# Designing a minibinder against FliT

The target is the flagellar protein FliT from Clostridium: MDANLKDILIKYKEYTMQIIKVVEEDNLDLLEELIQSRQMLVDKALNSIVEKEEGKKMYKELELDEVQEKLNTLMSVKLEAVRAEMEKVAKSKRANNSYNKRYTSATIFSKKI

The starting design is a 68-residue minibinder: MSEEEEEEEEEKREKKLKLFEAVDSYRKVLDKYVKKYILGDDPIPKEEREKLRKESRKTLELIKELLQ

The predicted pose of the binder on its target:
Amino acid sequence: MDANLKDILIKYKEYTMQIIKVVEEDNLDLLEELIQSRQMLVDKALNSIVEKEEGKKMYKELELDEVQEKLNTLMSVKLEAVRAEMEKVAKSKRANNSYNKRYTSATIFSKKI
Amino acid sequence: MSEEEEEEEEEKREKKLKLFEAVDSYRKVLDKYVKKYILGDDPIPKEEREKLRKESRKTLELIKELLQ
Repeated sequence: MDANLKDILIKYKEYTMQIIKVVEEDNLDLLEELIQSRQMLVDKALNSIVEKEEGKKMYKELELDEVQEKLNTLMSVKLEAVRAEMEKVAKSKRANNSYNKRYTSATIFSKKI
Repeated sequence: MSEEEEEEEEEKREKKLKLFEAVDSYRKVLDKYVKKYILGDDPIPKEEREKLRKESRKTLELIKELLQ
């Protein structure tokens, strides 16, 4: 039995929302299972014959574009945060971070970058 | 924070960065696929489906490394 497209898309949305939650919370233990399960739904959809107008209607009705954009934005924020944190740690280790770090930062601004 | 906890946090941050980069790359491929398959004209070619599975597998490998 081919699951109807709506059921596939509902489950796809549910997994995407769970992926968003896991990434937001840095609780990554379930991420592998969630991504694999969602990929299996994508594979099912790829093999299904689907009426285009019904697909577009269901996509809009389920607000999938909004959910995917939420994940897109979240990934950008998380990537920027991790990269910034790693750069901050690297600077601290290079400069020994107590006294000179604070004055060095002020001096760097004075020297215009 | 102990030195052991600091080193564990740094290692996790490095693996988390790699994981997030892979997830983001996979997400971009998936987004293109969903728009073409659901909103577009034709089924996605086999090669693009393989690319999607490859990106998903790469992501899953990095998750496993993070959890070790």

The binder's two helices lie across a mostly helical site. It includes the target's nonpolar I35, V42, L46, M75, L79 and V82, along with polar residues such as Q39, D43 and R83.

All structures and binding outcomes here are computed, and none has been checked by experiment. Each design makes one binder mutation in the reference, the best design so far, and replaces it only if predicted to improve on it.

## L17→M

What does methionine do at this first-helix position?

Prediction: The design is expected to be a weaker binder. Both side chains lie against the target's V82, R83 and M86, while binder V34 shifts from target Y59 to Y12. The contacts offer no clear cause, though flexible methionine may cost more to hold still.

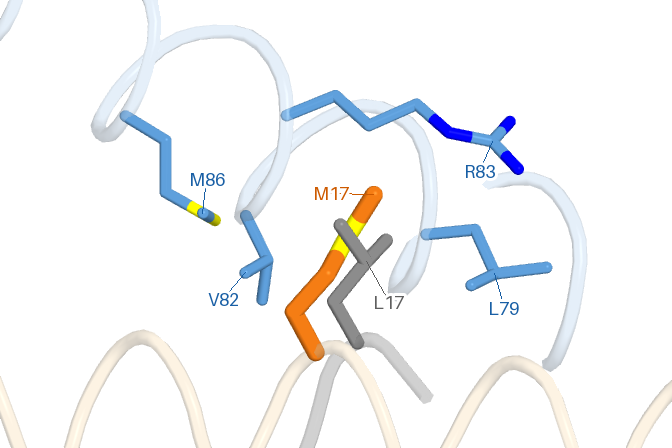
L17→M beside the target's L79, V82, R83 and M86, with the old side chain gray, the new one orange and target residues blue. These views use one predicted model apiece and draw its polar contacts as dashes; the text counts only contacts that most of the models share.

## Y26→N

How does asparagine compare with tyrosine in the first helix?

Prediction: A stronger binder is expected, and it becomes the reference. Asparagine keeps the hydrogen bond to target Q39. Binder L30 moves from target Y12 to Q39, and binder D31 reaches target Q68. The smaller polar group may let its neighbors settle closer.

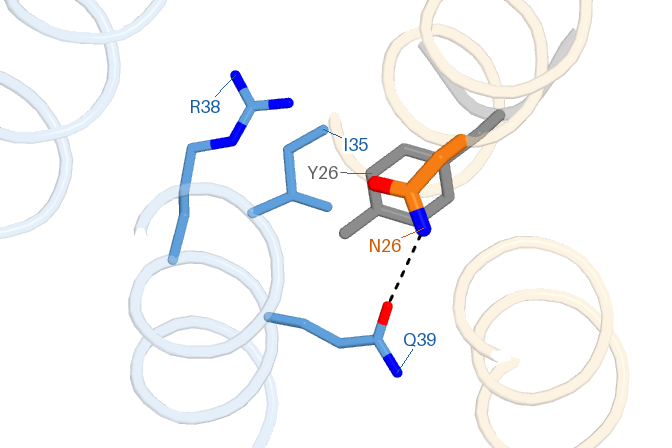
Y26→N with the target's I35, R38 and Q39.

## L60→F

What follows from an aromatic ring here in the second helix?

Prediction: This design is expected to be a stronger binder and takes over as the reference. In the previous reference, leucine meets only target Q36, whereas phenylalanine also covers E32 and I35. Fuller coverage plausibly helps, as may a new salt bridge between binder D31 and target R38.

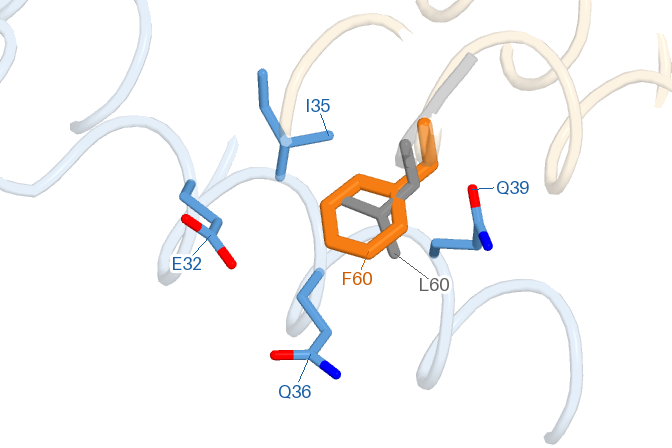
L60→F with the target's E32, I35, Q36 and Q39.

## E21→Q

What happens when this first-helix acid becomes an amide?

Prediction: The design is expected to be about as strong a binder as the reference. Glutamine stays against target L79 but loses the salt bridge to R83, which therefore seems dispensable.

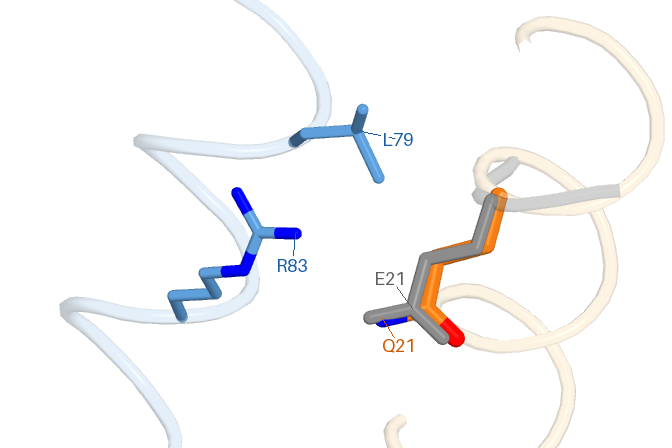
E21→Q with the target's L79 and R83.

## R53→L

How does leucine fare in place of this second-helix arginine?

Prediction: An equally strong binder, roughly, is expected. Arginine's salt bridge to target D43 and hydrogen bond to N47 disappear, and leucine only grazes Q39, V42 and D43. Binder Y33 and Y37 form new hydrogen bonds to the target backbone, which may compensate.

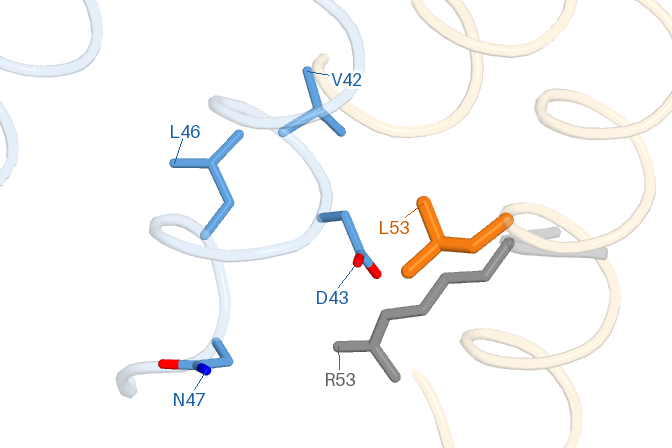
R53→L with the target's V42, D43, L46 and N47.

## L39→F

What does phenylalanine do near the end of the first helix?

Prediction: Expected binding is essentially unchanged. The ring rests on target K56 and Y59 just as leucine does, so the extra bulk finds no new partner.

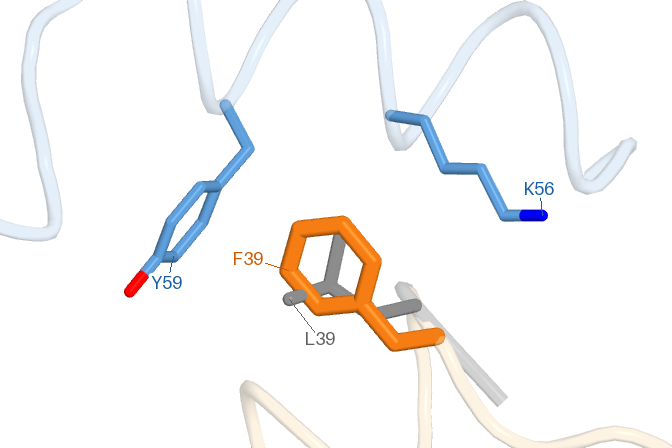
L39→F with the target's K56 and Y59.

## R53→I

How does isoleucine fare at this second-helix position?

Prediction: This one is expected to be a weaker binder. Isoleucine trades the polar links to target D43 and N47 for contact with L46. Leucine loses those links too, so their loss alone cannot explain the result. Isoleucine's branching near the backbone may suit the helix less well.

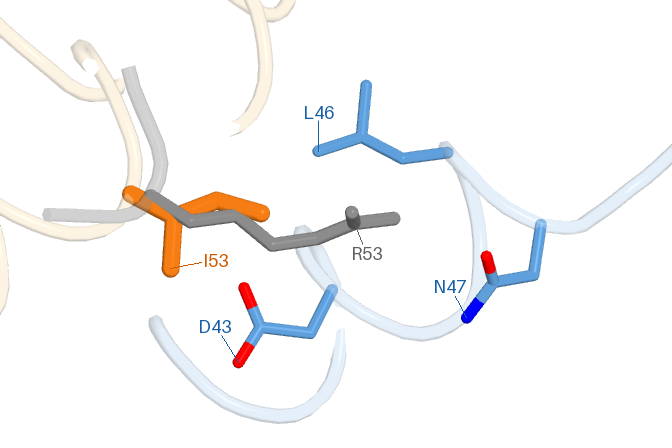
R53→I with the target's D43, L46 and N47.

## K16→I

What if this first-helix lysine turns nonpolar?

Prediction: The design is expected to be neither a stronger nor a weaker binder. The salt bridge to target D26 goes and contact with V82 becomes faint, suggesting that neither contributes much.

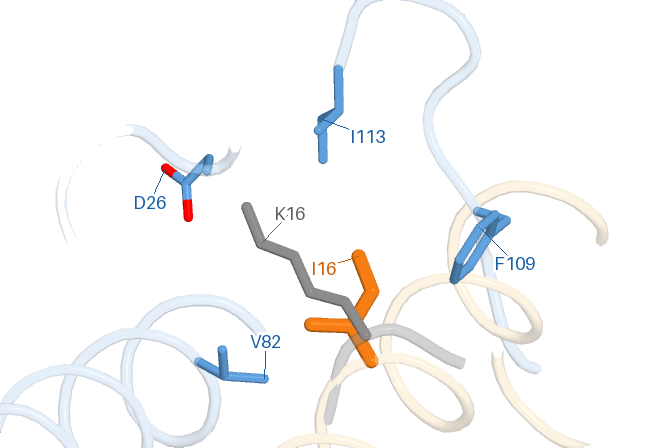
K16→I with the target's D26, V82, F109 and I113.

## L19→K

What if this first-helix leucine takes on a charge?

Prediction: A far weaker binder is expected. Leucine only brushes target L28 and L31, and lysine only L28. Elsewhere, binder D31 loses its salt bridge to target R38, and binder V34 leaves target V42. Such light local contacts hardly explain the drop, but a charge beside nonpolar residues may unsettle the binder's fit.

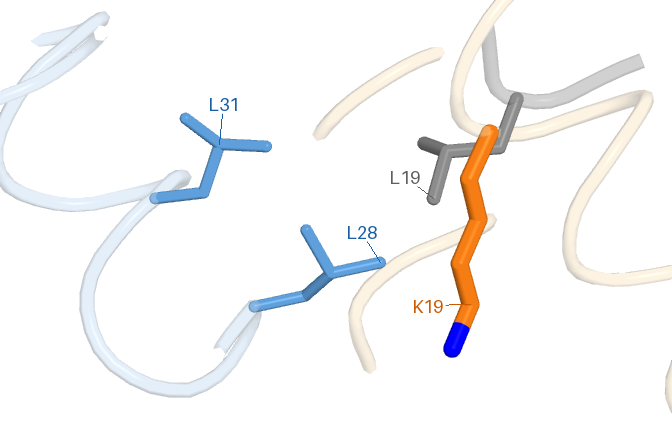
L19→K with the target's L28 and L31.

## Y37→Q

What does glutamine do in place of this tyrosine late in the first helix?

Prediction: The result is expected to be a stronger binder, making it the new reference. Glutamine keeps the hydrogen bonds to the backbone of target A45 and S48 and still touches L46 and V50. Binder I38 gains target L9, and binder D41 forms a salt bridge with target K52. A slimmer side chain may let this end sit more snugly.

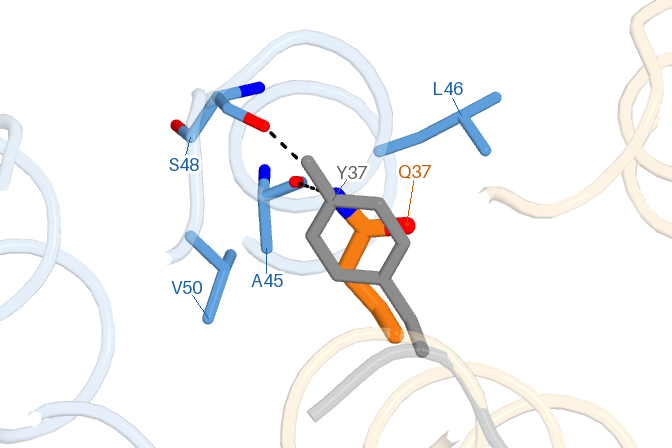
Y37→Q with the target's A45, L46, S48 and V50.

## V34→W

How does tryptophan compare with valine in the first helix?

Prediction: The design is expected to be a weaker binder. Valine sits against target Y12 and V42. Tryptophan leaves V42, reaches L9 and A45, and hydrogen-bonds to Y12. However, binder N26 and L30 lose target Q39, and binder V23 loses target I35, suggesting that the bulky ring displaces the helix.

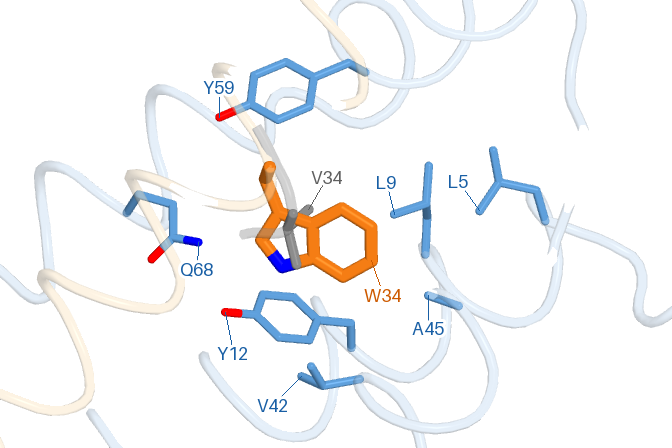
V34→W with the target's L5, L9, Y12, V42, A45, Y59 and Q68.

## N26→Y

What happens if tyrosine returns in the current reference?

Prediction: A weaker binder is expected. Tyrosine keeps the hydrogen bond to target Q39 and adds contact with I35 and Q39. Farther along, binder Q37 loses target A45 and V50, and binder I38 loses target L5. As in the opposite mutation, bulk here appears to compromise contacts elsewhere.

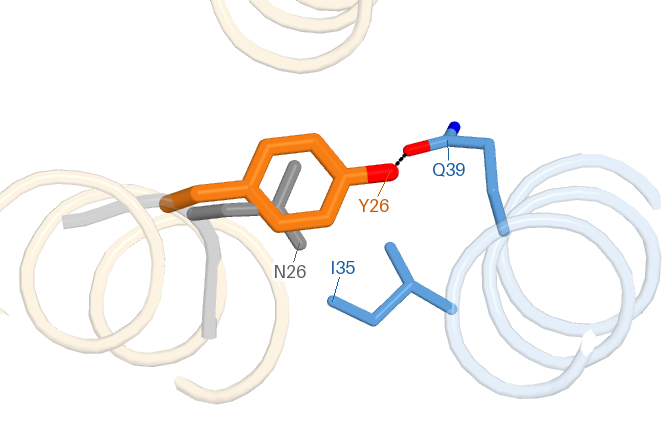
N26→Y with the target's I35 and Q39.

## Q37→K

How does lysine compare with this first-helix glutamine?

Prediction: It is expected to be a comparable binder. Lysine bonds to the backbone of target L46 and S48 instead of A45 and S48, and lets go of V50. A slender hydrogen-bond donor seems to suffice, charged or not.

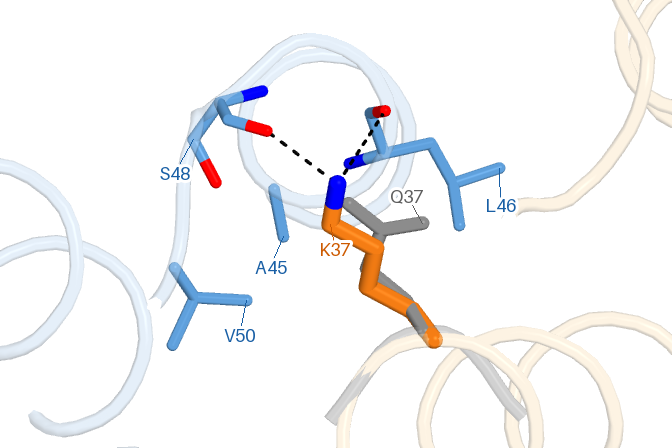
Q37→K with the target's A45, L46, S48 and V50.

## K35→R

What comes of swapping one base for another in the first helix?

Prediction: No real change in binding is expected. Both long, positive side chains lie along target Y59 and form a salt bridge with D65.

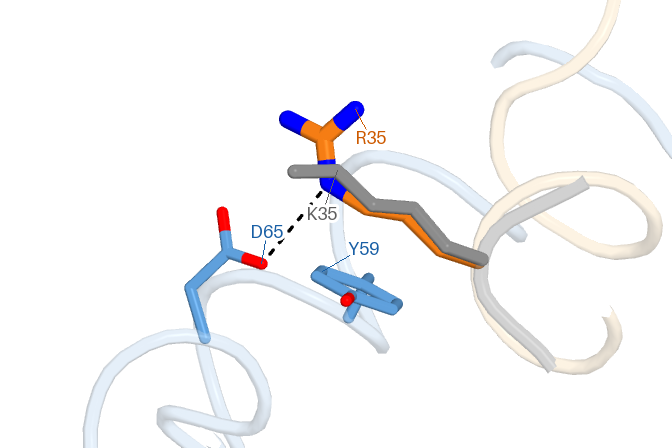
K35→R with the target's Y59 and D65.

## I38→V

What does trimming this first-helix side chain do?

Prediction: The design is expected to be a similarly strong binder. Valine loses target L5 and V50 but keeps L9, G55 and Y59, apparently enough of this pocket.

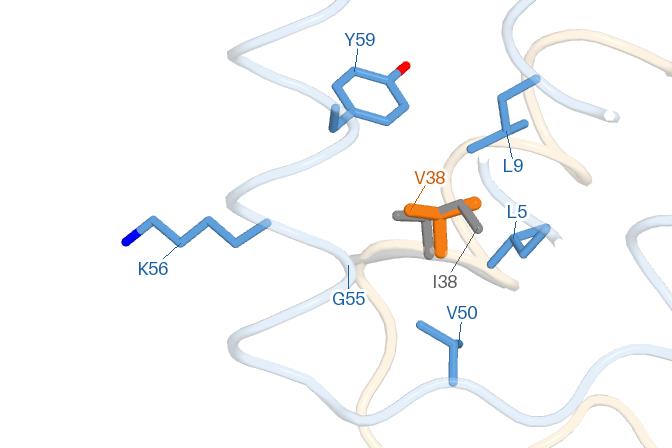
I38→V with the target's L5, L9, V50, G55, K56 and Y59.

## R13→L

How does leucine fare early in the first helix?

Prediction: Expected binding stays about level. Leucine keeps arginine's contacts with target E85 and M86, while binder E10 picks up target V89. Binder E9 comes close to the like-charged target E85, with no evident penalty.

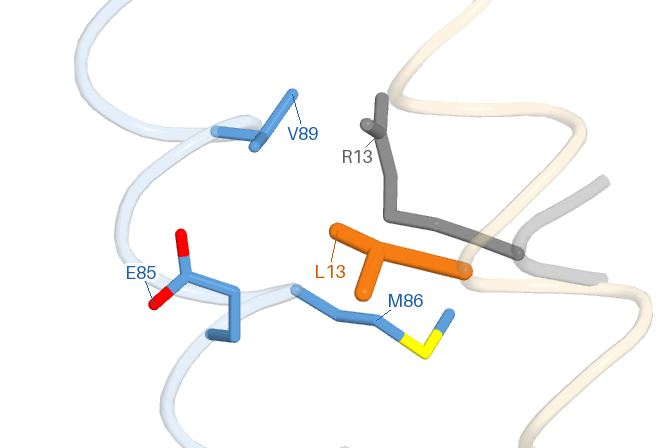
R13→L with the target's E85, M86 and V89.

## E6→R

What does reversing a charge near the binder's N-terminus do?

Prediction: A binder of much the same strength is expected. Glutamate only skims target K93 and arginine finds no lasting partner, so this position seems peripheral.

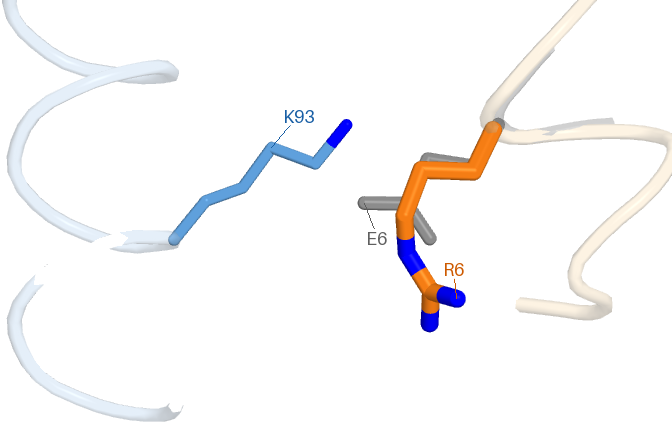
E6→R with the target's K93.

## F60→M

How does methionine compare with this second-helix ring?

Prediction: The design is expected to be an equivalent binder. Methionine also spans target E32, I35 and Q36, suggesting that reach matters more here than aromaticity.

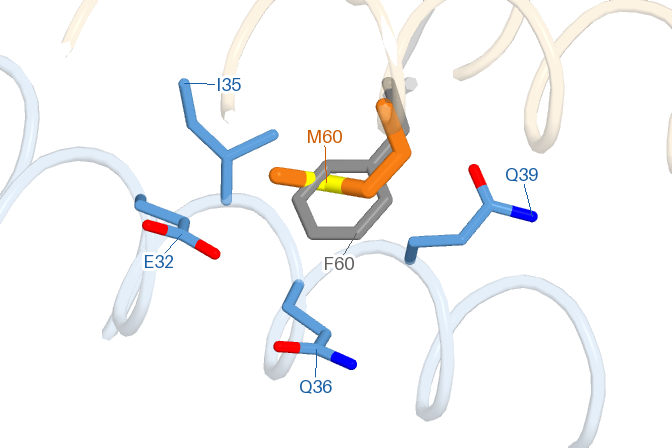
F60→M with the target's E32, I35, Q36 and Q39.

## F20→M

What does the same swap do in the first helix?

Prediction: Binding is expected to stay about the same. Methionine keeps target M75, K78 and L79 and exchanges V82 for L28. This largely nonpolar patch appears to accept either side chain.

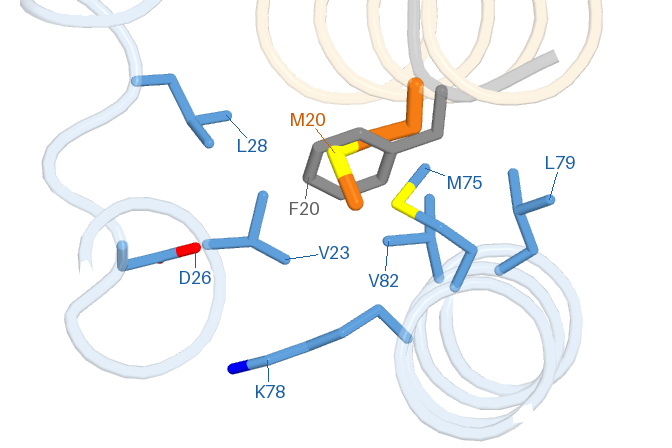
F20→M with the target's V23, D26, L28, M75, K78, L79 and V82.

## The final design

The best design overall carries Y26→N, L60→F and Y37→Q, and is expected to be a far stronger binder than the start. Its interface is modelled with confidence.

Final sequence: MSEEEEEEEEEKREKKLKLFEAVDSNRKVLDKYVKKQILGDDPIPKEEREKLRKESRKTFELIKELLQ

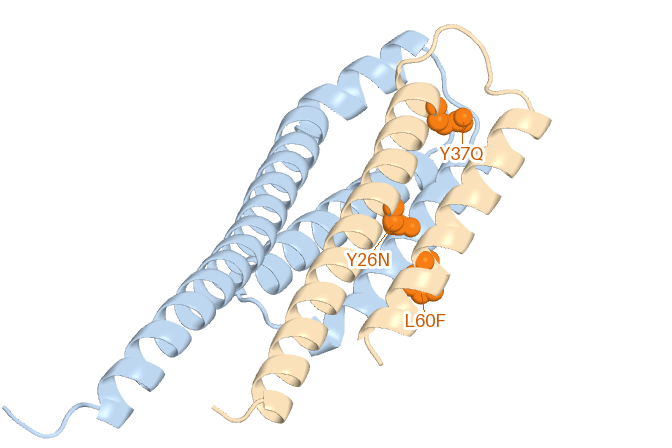
The final complex, with the target pale blue, the binder pale orange and the side chains that differ from the start as orange spheres.

## What the target wants from a binder

The predictions favor a nonpolar first-helix face: leucine at binder position 17 against target V82 and M86, phenylalanine or methionine at 20 against target M75 and L79, valine at 34 against target Y12 and V42, and isoleucine or valine at 38 against target L9 and Y59. On the second helix, position 60 suits phenylalanine or methionine spanning target E32, I35 and Q36.

They also favor slim polar groups over tyrosine: asparagine at binder position 26 for target Q39, and glutamine or lysine at 37 for the target backbone around S48. The salt bridges from binder positions 16 and 21 appear individually expendable.

The changes to avoid, by these predictions, are lysine at binder position 19 above all, then bulky rings at 26 and 34, methionine at 17 and isoleucine at 53.